Scientist: The target is the PTS EIIB type-4 domain-containing protein from Erysipelotrichaceae bacterium.

Target sequence: MRDIVYIRLDDRLVHGQIVAVWLNDMKCDVLCVIDDKAATNSLQQMLLRMAVPKSTNFELLTVEEGAKYLLEEIDEKIFLIVGEIETITRLVDLGVPIKEVNLGNLGNRSDRKQYTKAIWLSDTEKQEIEKLVARDIEVNVHLVPNEKKFSALEALK

Starting binder: DRRRRERRRRARELRREIDRLLAELEELIEEADEENRERMRKILEIVRAALRRVAENDNDGLRILVDFLEYDVDDFREEAERRRQ

Predicted starting complex, target first:
Amino acid sequence: MRDIVYIRLDDRLVHGQIVAVWLNDMKCDVLCVIDDKAATNSLQQMLLRMAVPKSTNFELLTVEEGAKYLLEEIDEKIFLIVGEIETITRLVDLGVPIKEVNLGNLGNRSDRKQYTKAIWLSDTEKQEIEKLVARDIEVNVHLVPNEKKFSALEALK
Amino acid sequence: DRRRRERRRRARELRREIDRLLAELEELIEEADEENRERMRKILEIVRAALRRVAENDNDGLRILVDFLEYDVDDFREEAERRRQ
Repeated sequence: MRDIVYIRLDDRLVHGQIVAVWLNDMKCDVLCVIDDKAATNSLQQMLLRMAVPKSTNFELLTVEEGAKYLLEEIDEKIFLIVGEIETITRLVDLGVPIKEVNLGNLGNRSDRKQYTKAIWLSDTEKQEIEKLVARDIEVNVHLVPNEKKFSALEALK
Repeated sequence: DRRRRERRRRARELRREIDRLLAELEELIEEADEENRERMRKILEIVRAALRRVAENDNDGLRILVDFLEYDVDDFREEAERRRQ
């Protein structure tokens, strides 16, 4: 299968920090975004494709397309971005081996509470994280590449 | 009918919000260093191109643009505030 070198959860998907900081640091072959809404909406497709530099190999896929893509026996290093915690669960259920997820940005929303500066979560999302950890998936908070990761469960307490 | 008038009113509200966010972004560009200025100009280009494609009363499309723009403007606003310290 393709080598998933990093998984970032970011409800903004692709923005300037991804381009300026993360892509330069990760040394990946492909920036892959898996999000059903973005992948099936022509306006969101346009916004994301325009935000990604032309020099970057970019894939924008639904969850079903993304699982097939990641499971292909191709020697490529993937920086994966997902917009929702549930997308991780769906990829795992489709057979994608995921060992770690990094919470990068989850913004303010009326049903969310703030747990860190950049991480707001609803009660449902908190439960989704707990379920991932129960499945032996490490969930960390990791805002910028040169800072240390820390456990999402410790931050939620 | 009433639904059409409400849809048009909501679309005007969303377009006004986009205009406010774009105006704030232009103000932030004037304060920004060269790297951030280029990133912000790219966002202006993207949103303006998208506005030319969004139908007049496409409230779903207009909300997508508000959400896209608002996240980046908030980030730049916070960065500008930190730099003033």

All structures and binding effects here, however plausible, are computed rather than measured.

What does R39K+L65Y+D75E do? The binder's Arg39 rests on target Gly16, its Leu65 on target Leu43 and Leu47, and its Asp75 forms a salt bridge with target Arg12.

Colleague: It scores far below the starting design, and the binder cannot be placed reliably. A bulky, polar tyrosine may suit the two target leucines poorly, but the three substitutions can't be separated.

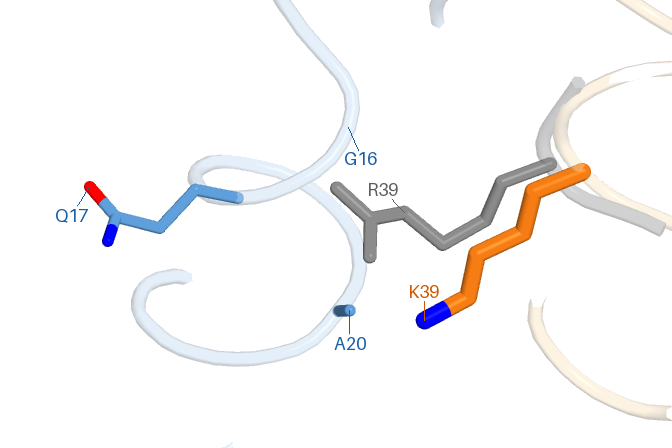
R39K overlaid on the earlier pose near target Gly16, Gln17 and Ala20, with the old side chain gray, the new one orange and target residues blue. Here and below, any dashes link polar atoms that lie close in one sampled model; some don't hold up in repeat predictions, and the text doesn't count them.

Scientist: And A50V+G61I+F68Y? Binder Ala50 grazes target Leu43, Met46 and Leu47, Gly61 grazes target Leu43, and Phe68 lies against target Leu47.

Colleague: This is computed to be strongly unfavorable relative to the start, again without a dependable pose. All three side chains grow, so crowding is a possible cause.

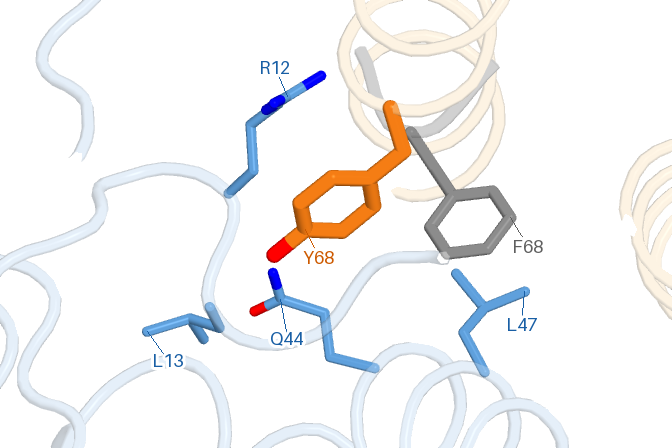
F68Y overlaid on the earlier pose near target Arg12, Leu13, Gln44 and Leu47.

Scientist: What about E13Q+L22F+Y71W? Binder Glu13 and Leu22, in helix 1, make no lasting target contact. Tyr71 leans on target Arg12 and hydrogen-bonds to it through the backbone.

Colleague: It outperforms the start in silico and becomes the best design so far. Trp71 stays against target Arg12 without the hydrogen bond, while Gln13 and Phe22 remain off the interface. The broader ring may cover the arginine better, though the credit could lie with any of the three.

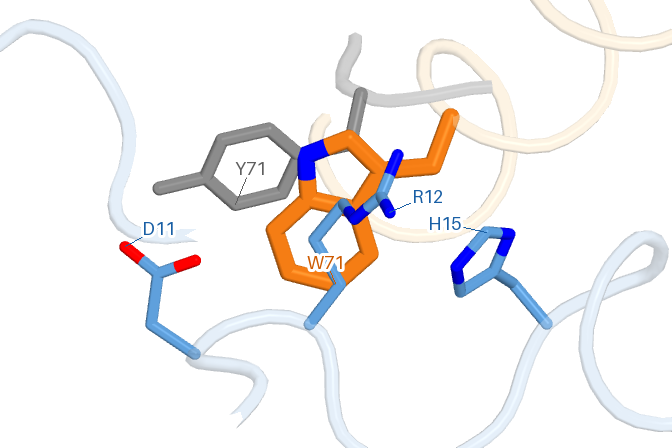
Y71W beside target Asp11, Arg12 and His15.

Scientist: On that design, how does V54L+D72L fare? Binder Val54 touches target Leu43, and Asp72 hydrogen-bonds to the backbone of target Gly16.

Colleague: It is predicted to be very damaging. Neither new leucine holds a target contact, and the pose shifts, moving binder Trp71 from target Arg12 to His15 and Ala51. Leucine's side chain cannot hydrogen-bond, so the loss of a polar anchor may contribute.

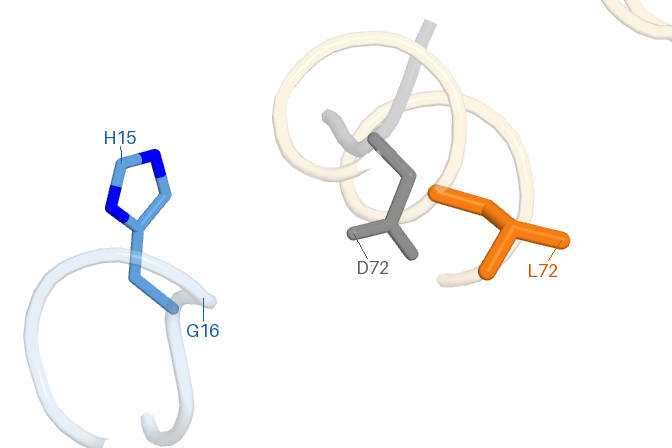
D72L beside target His15 and Gly16.

Scientist: Consider I46K+G61N. Binder Ile46 sits against target Leu47 and Met50, while Gly61 only brushes target Leu43.

Colleague: The pair scores above the best design so far and is carried forward. Lys46 keeps only target Met50, and Asn61 hydrogen-bonds to target Asn41 while resting on Leu43. That new polar link plausibly offsets losses elsewhere, including binder Asp72's bond to target Gly16, but this design alone can't divide the credit.

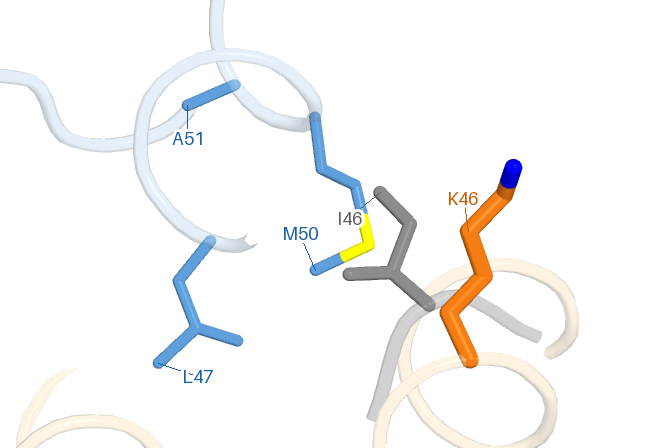
I46K beside target Leu47, Met50 and Ala51.

Scientist: What happens with E38R? Binder Glu38, in helix 2, has no stable contact with the target.

Colleague: It is predicted to be advantageous, giving a new best design so far. Arg38 makes no stable contact either, although binder Ile43 replaces Phe68 against target Met50. The charge reversal might act indirectly; the contacts don't explain the gain.

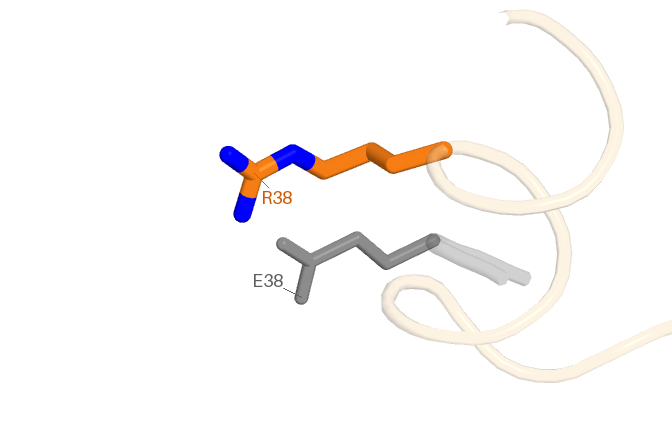
E38R, with no target residue close enough to draw.

Scientist: And L44I+R83Y? Neither binder Leu44 nor Arg83 engages the target.

Colleague: That underperforms the best design so far in silico. Both positions stay off the interface, yet contacts rearrange, and binder Phe68 leaves target His15. Isoleucine favors helices less than leucine does, which might unsettle helix 2.

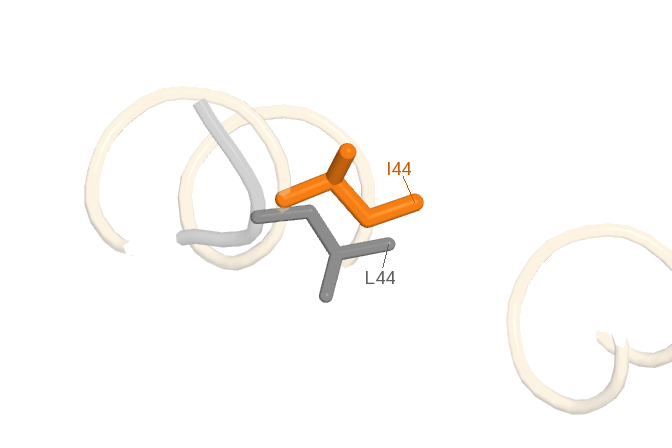
L44I, with no target residue within drawing range.

Scientist: How about D75S? At this stage binder Asp75 hydrogen-bonds to target His15.

Colleague: The substitution is computed to be unfavorable. Ser75 touches target Gln17 instead, and binder Asp72 also loses its hydrogen bond to target His15. Serine is shorter and uncharged, so it probably cannot stand in for a carboxylate beside that histidine.

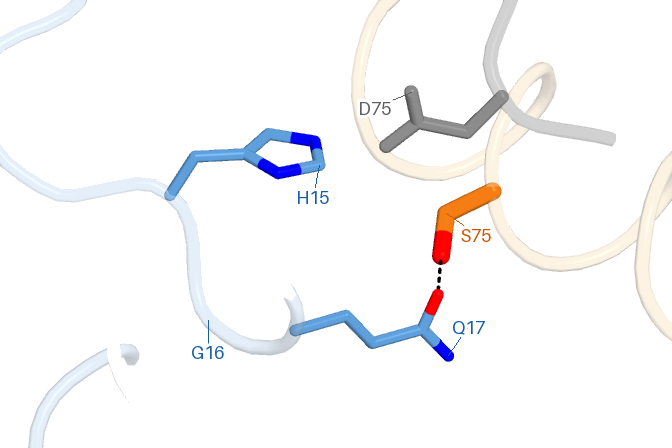
D75S beside target His15, Gly16 and Gln17.

Scientist: What does the reversion K46I do? Binder Lys46 lies along target Met50.

Colleague: It scores below the best design so far. Ile46 still touches target Met50, but binder Ile43 loses that methionine and Phe68 loses target His15. This isolates a preference for lysine here, perhaps because its flexible chain meets methionine while letting neighboring side chains settle.

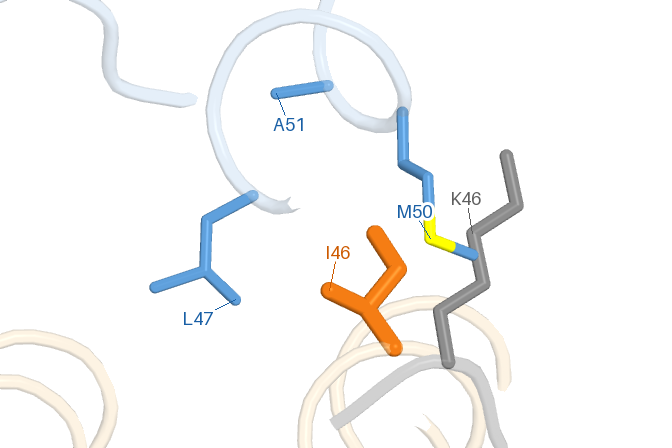
K46I near target Leu47, Met50 and Ala51, with the old binder overlaid on the new pose.

Scientist: What of R4E+L62N? Binder Arg4 and Leu62 have no persistent target contacts.

Colleague: The predicted damage is large. The new residues make no such contacts either, but binder Phe68 and Asp72 both let go of target His15. Asparagine in place of a helical leucine could weaken the binder's own fold, though the charge reversal may matter too.

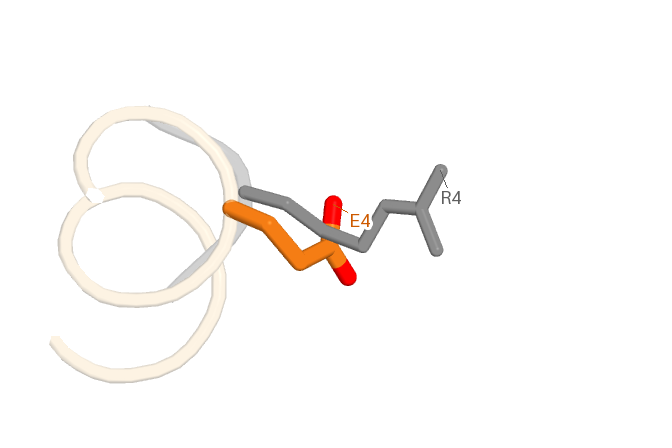
R4E with the old binder overlaid on the new pose and no target residue near enough to show.

Scientist: And I43M+N59V? Binder Ile43 contacts target Met50, while Asn59 has no steady partner on the target.

Colleague: The pair is predicted to be tolerated, scoring about level, so the best design so far stands. Neither new residue holds a contact, but binder Phe68 picks up target Met50, which may compensate.

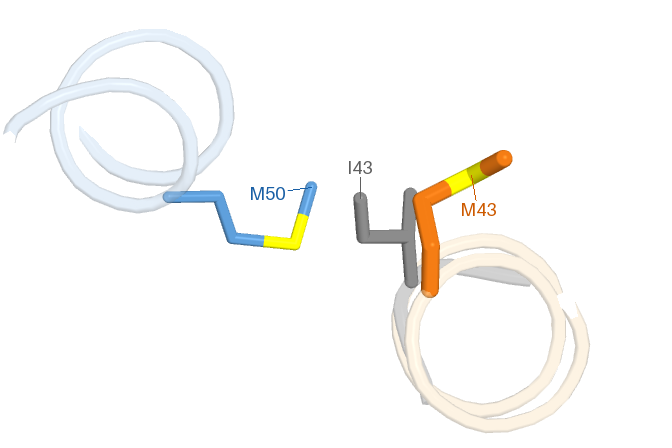
I43M beside target Met50.

Scientist: How does R39K+K46I do? Binder Arg39 just skims target Gln17, and Lys46 touches target Met50.

Colleague: It underperforms the best design so far by a wide margin in silico. Both new residues keep those contacts, while binder Ile43 loses target Met50 and Phe68 loses target His15, as with K46I alone. The contacts don't show why adding R39K deepens the drop.

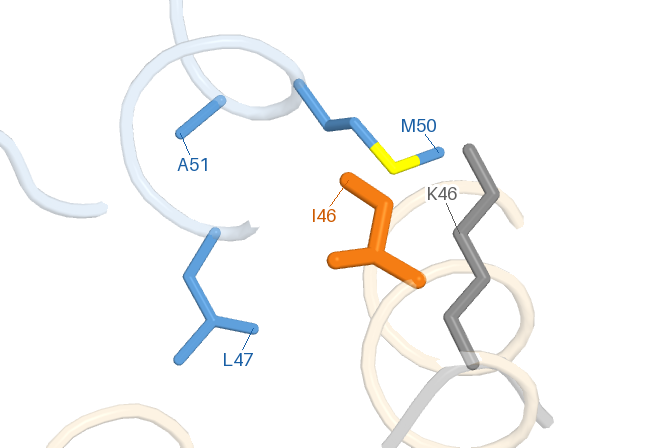
K46I beside target Leu47, Met50 and Ala51.

Scientist: Take I43L+K46F, where both original binder residues rest on target Met50.

Colleague: It scores far below the best design so far. Leu43 hardly reaches the methionine, while Phe46 spreads over target Met46, Leu47 and Met50. Binder Asp75 gains a salt bridge to target Arg12, but Phe68, Trp71 and Asp72 all lose target His15. Extra hydrophobic contact may thus come at the cost of the grip on that histidine.

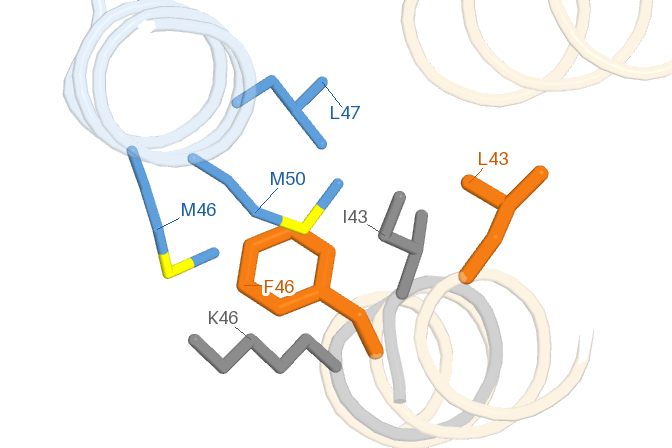
K46F and I43L beside target Met46, Leu47 and Met50.

Scientist: What about R39K+I43M? Binder Arg39 grazes target Gln17, and Ile43 meets target Met50.

Colleague: It is computed to be roughly neutral and is not kept. Lys39 has no lasting contact, while the binder's Met43 stays on target Met50, joined by binder Phe68. These conservative swaps seem acceptable with Lys46 in place.

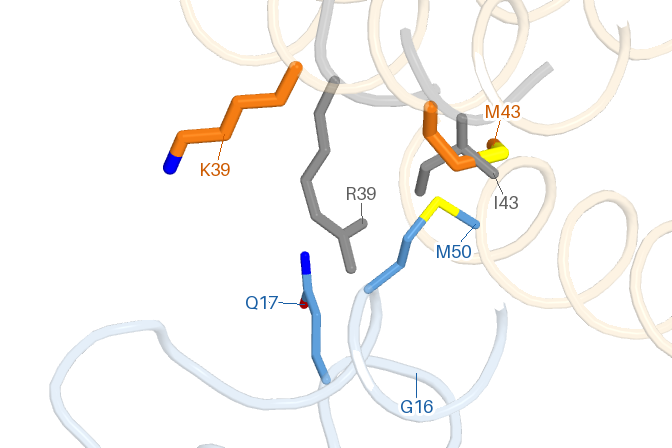
I43M and R39K near target Gly16, Gln17 and Met50.

Scientist: And F68V? Binder Phe68 touches both target His15 and Leu47.

Colleague: That is predicted to be highly damaging. The binder adopts a different pose, with Val68 against target Met50 and Ala51. Valine is probably too short to span the histidine and leucine as the ring does.

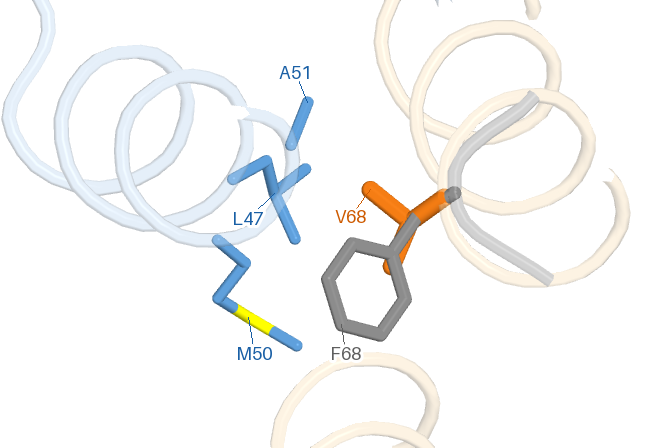
F68V near target Leu47, Met50 and Ala51, with the old binder overlaid on the new pose.

Scientist: How does F68I fare, replacing that same ring between target His15 and Leu47?

Colleague: It too scores far below the best design so far. The pose changes, and Ile68 also lands on target Met50 and Ala51. Hydrophobicity alone seems insufficient; the ring's reach and flat shape likely matter.

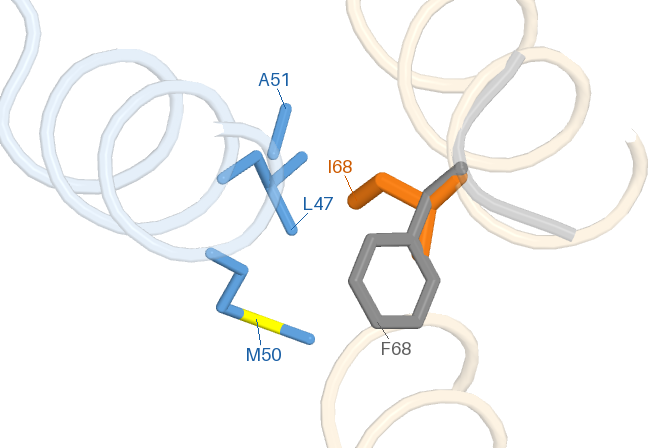
F68I near target Leu47, Met50 and Ala51, with the old binder overlaid on the new pose.

Scientist: What about N61Y+F68M+D75S? Binder Asn61 bonds to target Asn41 and touches Leu43, Phe68 contacts target His15 and Leu47, and Asp75 bonds to target His15.

Colleague: The combination is computed to be very unfavorable, and no trustworthy pose emerges. D75S already scores lower alone, and changing two more anchors probably compounds the loss.

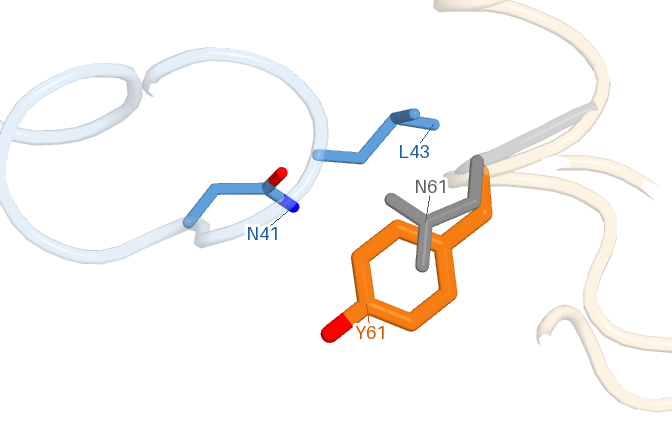
N61Y overlaid on the earlier pose near target Asn41 and Leu43.

Scientist: Which design is best overall?

Colleague: The one carrying E13Q+L22F+E38R+I46K+G61N+Y71W. It scores far above the start, and its predicted interface is confident.

Final binder: DRRRRERRRRARQLRREIDRLFAELEELIEEADEENRRRMRKILEKVRAALRRVAENDNDNLRILVDFLEWDVDDFREEAERRRQ

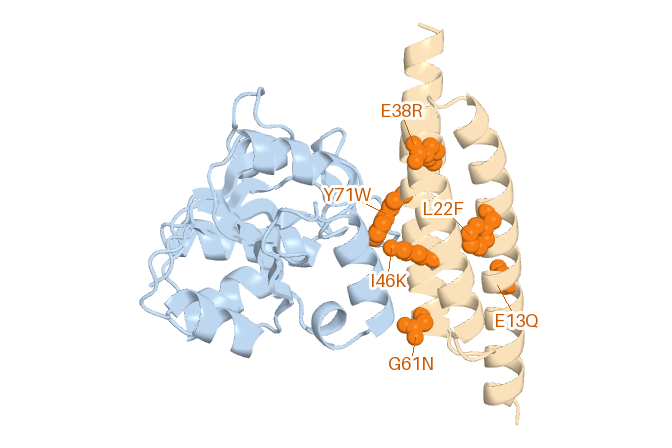
The final complex, with the target pale blue, the binder pale orange and side chains that differ from the start as orange spheres.

Scientist: So what does this target want from a binder?

Colleague: The predictions favor covering its hydrophobic helix while holding its His15 loop. From binder helix 2, Ile43 and Lys46 meet target Met50, and small Ala50 meets target Met46. Lysine is preferred to isoleucine at 46, while methionine appears tolerated at 43.

From binder helix 3, nonpolar Ile64 and Leu65 cover target Leu43, and the amide of Asn61 bonds to target Asn41. Phe68 bridges target Leu47 and His15, Trp71 covers target Arg12 and His15, and the carboxylates of Asp72 and Asp75 bond to that histidine. Single substitutions support Lys46, Phe68, Asp75 and the off-interface Arg38, whereas Asn61 and Trp71 arrive only in combinations.

The predictions argue against branched aliphatic residues at binder position 68 and serine at 75. Less directly, they disfavor phenylalanine at 46, leucine at 72 and a polar replacement for Leu62. Above all, they discourage gaining hydrophobic contact at the expense of target His15.